Designing a minibinder against a Campylobacter sulfate transporter subunit

The target is the ATP-binding protein of a sulfate ABC transporter from an unclassified Campylobacter, or possibly one domain of it.

Target sequence: MKGDENLKNYFSKLDLSGEISDKFLEQFMKDLIINRTLVIFGFEFAFAEIEIYLSSKDKNVYKRDTKAGEIFFHNFGFDICFATKDGKFGGVLIRSLRQIYPKNKSEFILGPRRCMSKILNSDIKELNFTLKISEDQENFGFRSQRIRREIDKKPLRFTSESFENFIASNGKEAKIYKTSLKRYER

Starting binder: DELVEAYELAMKLMKFKSEDDSSKFQPPSDISKEELEEALEKLEKYIEESSEDEDEDEDDDEEYGPNGKPVISKLLAKLAAKLIRVALKELDE

In silico complex, binder last:
Amino acid sequence: MKGDENLKNYFSKLDLSGEISDKFLEQFMKDLIINRTLVIFGFEFAFAEIEIYLSSKDKNVYKRDTKAGEIFFHNFGFDICFATKDGKFGGVLIRSLRQIYPKNKSEFILGPRRCMSKILNSDIKELNFTLKISEDQENFGFRSQRIRREIDKKPLRFTSESFENFIASNGKEAKIYKTSLKRYER
Amino acid sequence: DELVEAYELAMKLMKFKSEDDSSKFQPPSDISKEELEEALEKLEKYIEESSEDEDEDEDDDEEYGPNGKPVISKLLAKLAAKLIRVALKELDE
Repeated sequence: MKGDENLKNYFSKLDLSGEISDKFLEQFMKDLIINRTLVIFGFEFAFAEIEIYLSSKDKNVYKRDTKAGEIFFHNFGFDICFATKDGKFGGVLIRSLRQIYPKNKSEFILGPRRCMSKILNSDIKELNFTLKISEDQENFGFRSQRIRREIDKKPLRFTSESFENFIASNGKEAKIYKTSLKRYER
Repeated sequence: DELVEAYELAMKLMKFKSEDDSSKFQPPSDISKEELEEALEKLEKYIEESSEDEDEDEDDDEEYGPNGKPVISKLLAKLAAKLIRVALKELDE
């Protein structure tokens, strides 16, 4: 369980030119939430709240022409992207993160712009982006509707149990859950 | 203009990052040190003069989706400047 996987290899698993089954999409996002961390600019983060955007499923996806695993910065945060193929594009928006390294007083970073601002206010020592097998693993994740999306009712928002516990403990309104995601399949 | 060109240069640098076997940034050979220095100066001037508010409370209410041309925010300019500084440091070594 010690192997790192670069962003390109992981994000190449989702091929935009073909049919993407809902079960595969769910497992892809579940693995990020439960089993992976992001090493970026000298930080290590767990994925606390992420949303997947696909041009085939949404009309409100920032246009892009990206390679798999490419980081796409925009005015509302950043995405880790899939390979653009046959005019189809998309990525995973980072909405909230849990900071693993360096240790921080506030463990959670809430909101996509705050996540981007956090990494931009650091000393950048290297530009590599890596997924890593998490040593601080989650047992549960949750799948829910994306925030402020009314056009596509499919639930394309994914959160960790630790994030949802933090939100509840801090008096924030819980989102409507669509399903629970266990670390181990049934 | 000049701000957009500087930003695009910085994004070109980021696209040249190695995948998973290198910890070092290696700028493309077709970008000169002088181009990087000029781009950095423009970005730093914009950052210094910008009054843009980085209000983080608006993240939950903002709509994700397609916009017209990208607006070079203060945050994006800071990213671009940091990338160029890394590239300049590597060229001096």

Every structure and outcome here is a computed prediction, and none comes from an assay.

Assuming the binder acquires S73N, the complex is predicted to be about as stable as before. In a binder loop, Ser73 hydrogen-bonds to the target's Asn75, and asparagine rests against the same residue and bonds to its backbone. One polar link seems to substitute for another, and the starting design remains the template, the best design so far.

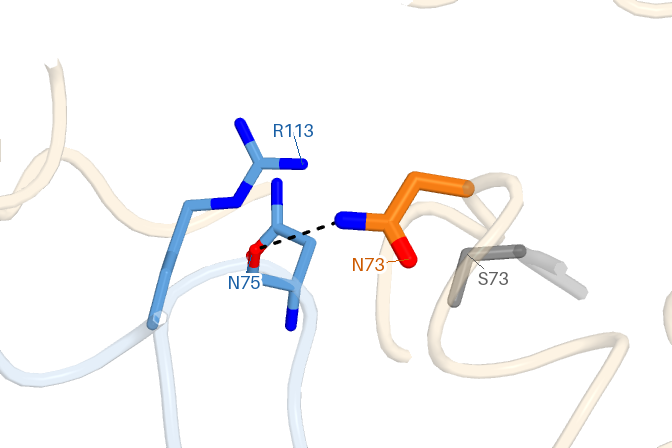
S73N near target Asn75 and Arg113, with the old side chain gray, the new one orange and target residues blue. These views use one predicted model apiece and draw its polar contacts as dashes; the description keeps to bonds found in a majority of the models.

Consider N67V, which is expected to leave binding much as it is. The binder's loop residue Asn67 has no lasting partner, whereas valine touches target Asn60 and Val61 and hydrogen-bonds through the backbone with Tyr62. The pose also shifts, and the added contacts bring no clear benefit, so the template keeps Asn67.

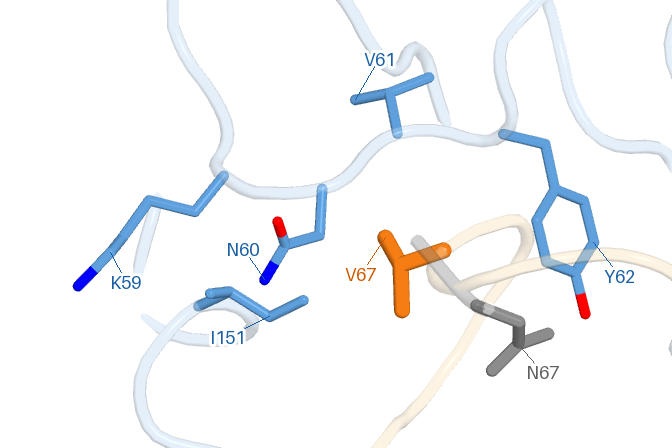
N67V near target Asn60, Val61 and Tyr62, with the old binder laid onto the new pose.

For the binder carrying S23Q, predicted association is on par with the template. Binder Ser23, in a loop, only grazes target Asn128, and glutamine finds no consistent partner. There is little to lose here, and the template is unchanged.

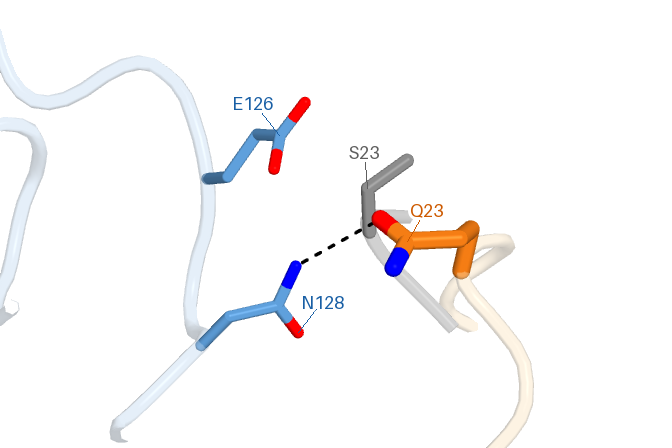
S23Q near target Glu126 and Asn128.

For this binder, D60Q is modelled as binding-neutral. Asp60, in the binder's acidic loop, brushes target Arg148, while glutamine brushes Phe76. The negative charge appears to contribute little at such a glancing contact, and the substitution is not retained.

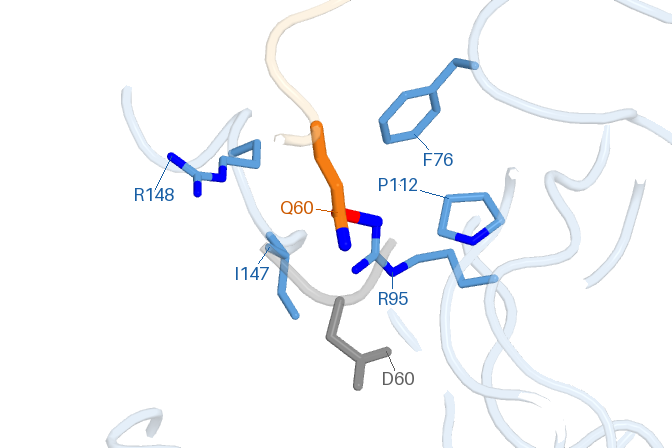
D60Q near target Phe76 and Arg148, with the old binder laid onto the new pose.

The P70V variant's predicted engagement with the target intensifies greatly. Binder Pro70 makes no sustained contact from its loop, but valine nestles against target Tyr62, Phe72 and His74, and binder Gly68 gains a backbone hydrogen bond with target Lys63. A compact nonpolar side chain plausibly suits these rings, and removing proline may let the loop settle. Although the salt bridge from binder Lys15 to target Glu70 is among the contacts lost, this variant becomes the template.

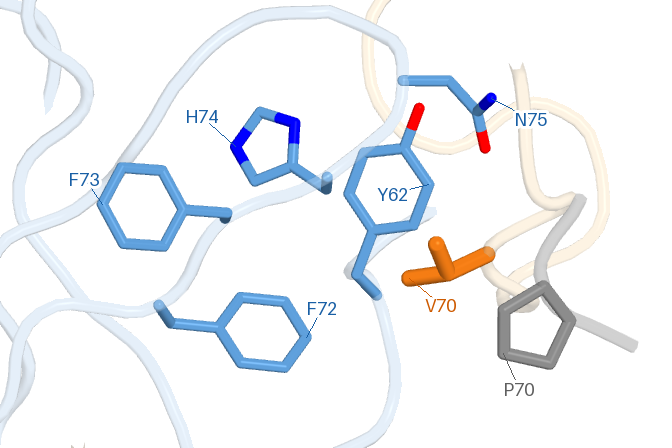
P70V among target Tyr62, Phe72, Phe73, His74 and Asn75.

Assuming the binder acquires V70H, the modelled complex is less stable. Histidine keeps none of valine's contacts with target Tyr62, Phe72 and His74, and the backbone bond from binder Gly68 disappears. The larger, more polar ring probably cannot occupy the same niche, so Val70 stays.

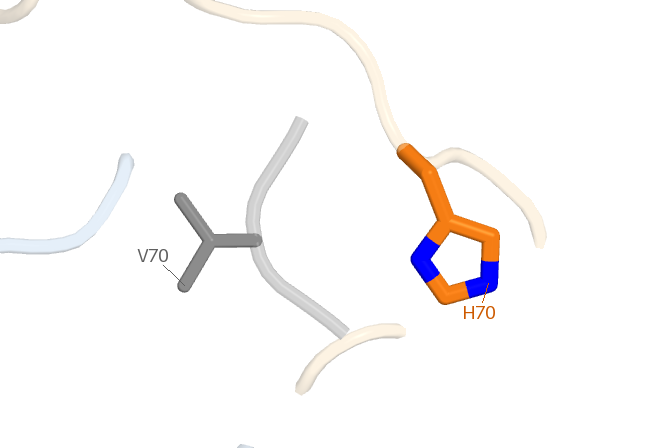
V70H, with the old binder laid onto the new pose and no target residue close enough to draw.

Consider E54D, which should leave predicted binding alone. Neither acid forms a persistent contact with the target from this binder loop position. Shortening the side chain while keeping its charge alters little, and the template stands.

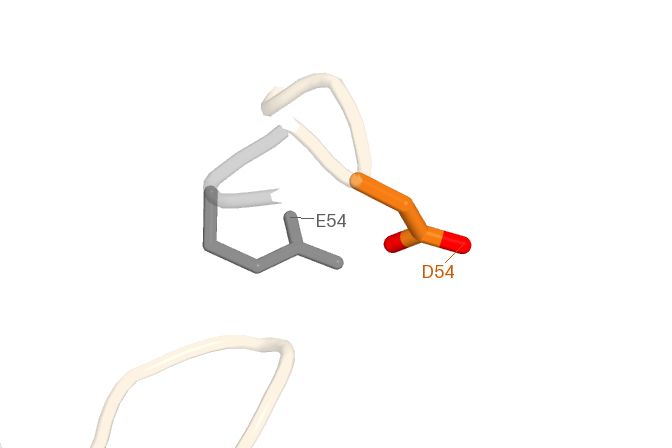
E54D, with the old binder laid onto the new pose and no target residue close enough to draw.

For the binder carrying L76P, association is computed to be disfavored relative to the template. Leu76, in the binder's third helix, lies against target Phe73, His74 and Met116. Proline reaches Asn75 but gives up Phe73, and binder Val71 loses its backbone bond to target Asn75. Proline is shorter and lacks the amide hydrogen used in helical bonding, either of which could spoil the fit. Leucine is kept.

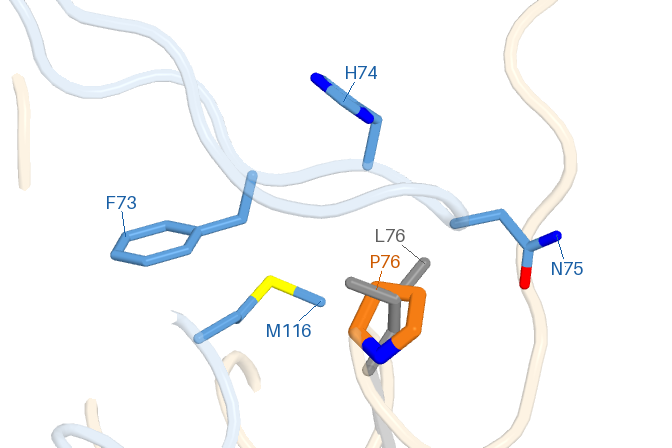
L76P beside target Phe73, His74, Asn75 and Met116.

For this binder, E19D is predicted to be binding-neutral. Glu19, in the binder's first helix, forms a salt bridge with target Lys67, whereas the shorter aspartate merely skims Asn6. A new bridge from binder Glu63 to target Arg149 may compensate, or the original may matter little. The template retains Glu19.

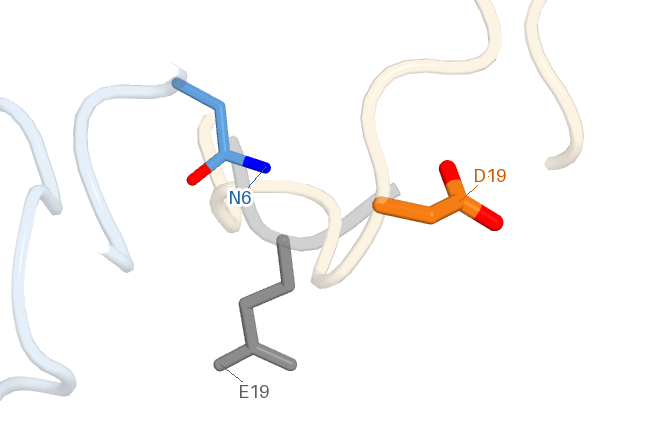
E19D near target Asn6, with the old binder laid onto the new pose.

The Y64A variant's engagement with the target likely fades in the prediction. From its loop, binder Tyr64 sits among target Tyr53, Val61, Tyr62, His74, Phe76 and Leu93 and hydrogen-bonds to Arg64 and Asp79. Alanine preserves none of this, and binder Glu62 loses its salt bridge to target Arg113. Tyrosine appears to be an anchor, its ring filling the site while its hydroxyl serves polar neighbors, and it stays.

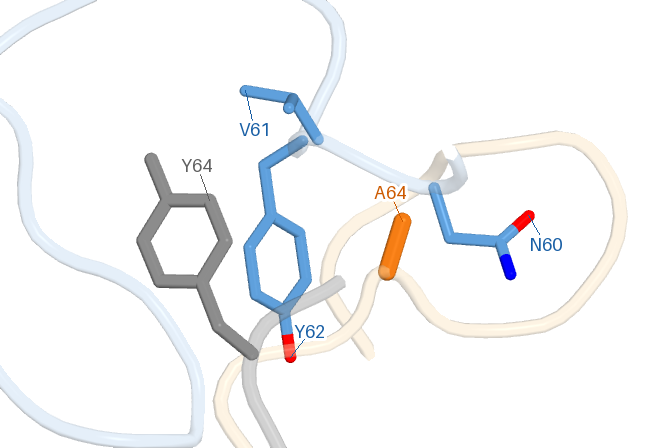
Y64A near target Asn60, Val61 and Tyr62, with the old binder laid onto the new pose.

Assuming the binder acquires L75Y, the complex is expected to be less stable. Leu75, in the binder's third helix, meets target Met116 and Leu120. Tyrosine keeps Leu120, reaches Arg113 and hydrogen-bonds to Ser117, but leaves Met116. This nonpolar patch may suit leucine's shape better than a ring with an extra hydrogen bond, and the template keeps Leu75.

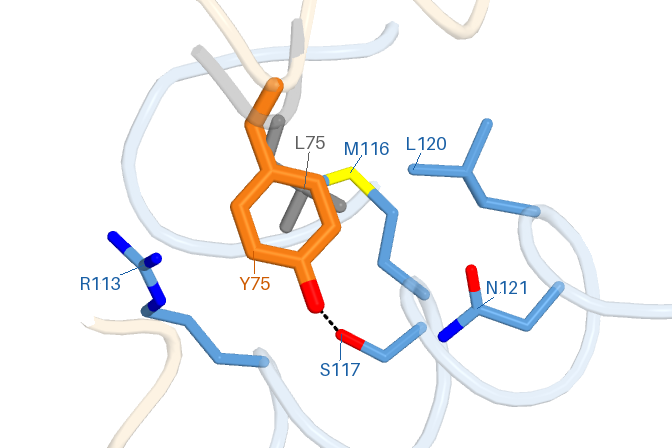
L75Y beside target Arg113, Met116, Ser117, Leu120 and Asn121.

Consider M11Q, which greatly improves predicted binding. Met11, in the binder's first helix, makes only fleeting contact with target Phe73. Glutamine lies against target Phe72 and hydrogen-bonds to Glu70 and the backbone of Ile71 and Phe73, while binder Tyr7 also gains a bond to the Phe73 backbone. An amide can both donate and accept hydrogen bonds, so it probably satisfies this target strand as methionine cannot. The variant becomes the template, with Val70 carried along.

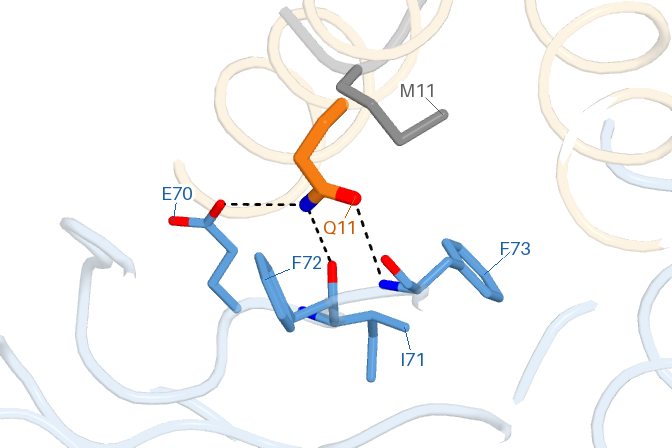
M11Q against target Glu70, Ile71, Phe72 and Phe73.

For the binder carrying G65W, modelled association is less favorable than for the template. Binder Gly65 makes a backbone hydrogen bond with target Tyr62. Tryptophan trades it for packing against Tyr62 and His74, and the neighboring binder Tyr64 loses target Tyr53, Val61 and Leu93. The bulky ring seems to unseat the anchor, so glycine stays.

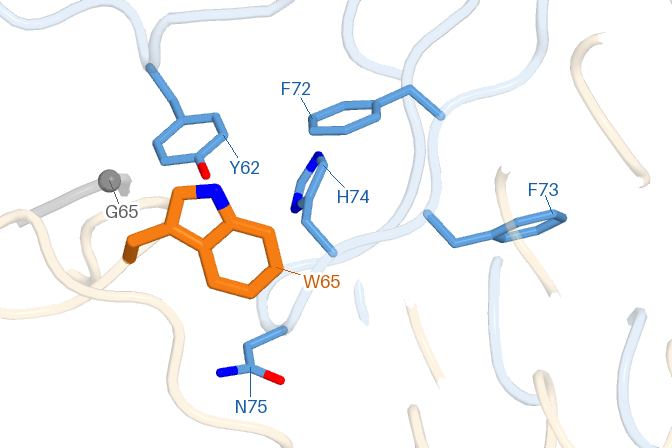
G65W near target Tyr62, Phe72 and His74, with the old binder laid onto the new pose.

For this binder, K17R makes little difference to computed binding. Lys17, in the binder's first helix, leans on target Leu127 and Phe129, and arginine keeps only Leu127. Both offer a long carbon stem to this nonpolar surface, which may explain the tie. Lysine remains.

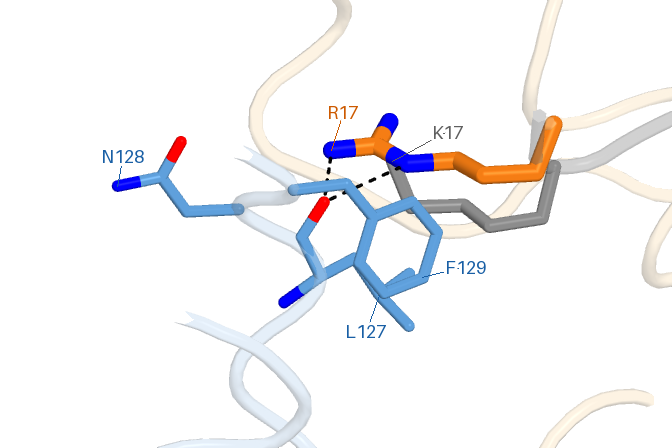
K17R beside target Leu127, Asn128 and Phe129.

The S23V variant's predicted engagement remains steady. In the current template, binder Ser23 holds no regular contact, and valine only just reaches target Asn128. As with glutamine, the position appears too peripheral to matter, and serine is kept.

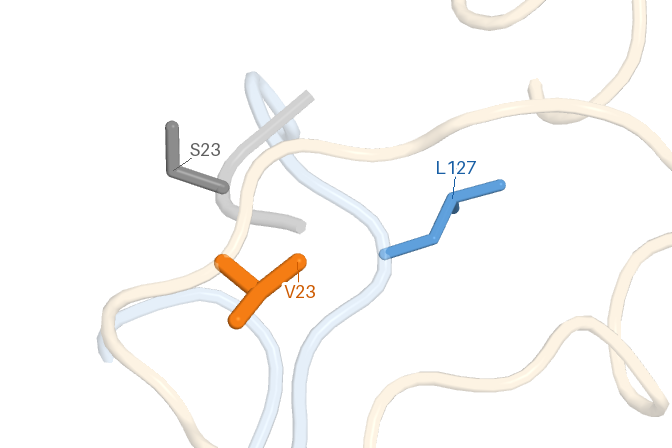
S23V near target Leu127.

Assuming the binder acquires L76F, the complex is predicted to be far less stable. Binder Leu76 touches target Phe73 and His74, while phenylalanine retains only Phe73. Binder Gln11 also loses its hydrogen bonds to target Glu70 and Ile71, suggesting that the ring disturbs the fit beyond its own site. Together with the proline result, this points to a space that suits leucine's size and shape, and the template is unchanged.

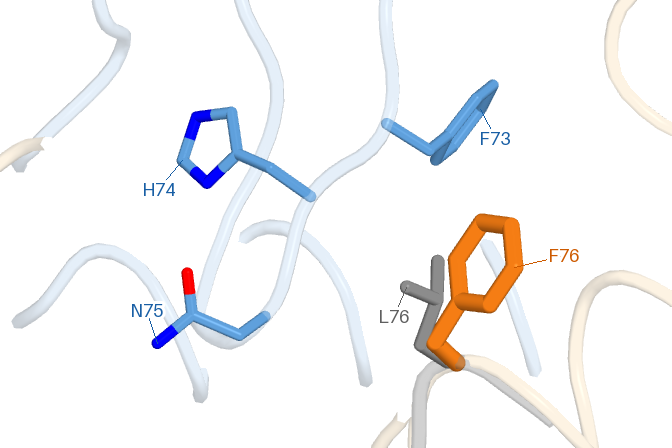
L76F beside target Phe73, His74 and Asn75.

The best design overall carries M11Q/P70V. It has a confidently modelled interface and is predicted to bind far better than the starting binder.

Final binder: DELVEAYELAQKLMKFKSEDDSSKFQPPSDISKEELEEALEKLEKYIEESSEDEDEDEDDDEEYGPNGKVVISKLLAKLAAKLIRVALKELDE

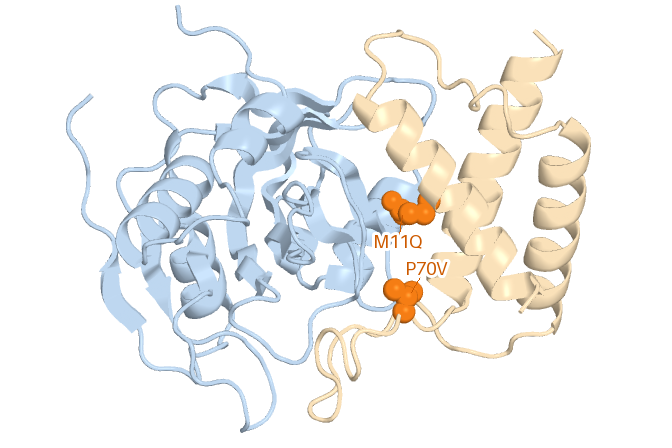
The whole final complex, with the target pale blue, the binder pale orange and side chains that differ from the start as orange spheres.

The predictions favor a binder that grips the target's strand from Glu70 to Phe73 and the aromatic residues around it. Binder position 11 does best with glutamine's amide, which bonds to that strand, and position 70 with a compact valine against target Tyr62, Phe72 and His74. Position 64 favors tyrosine for both packing and hydrogen bonding, with a small glycine beside it at 65. In the binder's third helix, leucine is preferred at 75, facing the target helix that bears Met116, and at 76, against target Phe73 and His74.

The models argue against alanine at binder position 64, proline at 70 or 76, and the rings tried at 65, 70, 75 and especially 76. Binder positions 17, 19, 23, 54, 60, 67 and 73 tolerate the substitutions tried but gain nothing clear. Added contacts alone are a poor guide, and those the predictions reward appear to fit the site while leaving the neighboring anchors in place.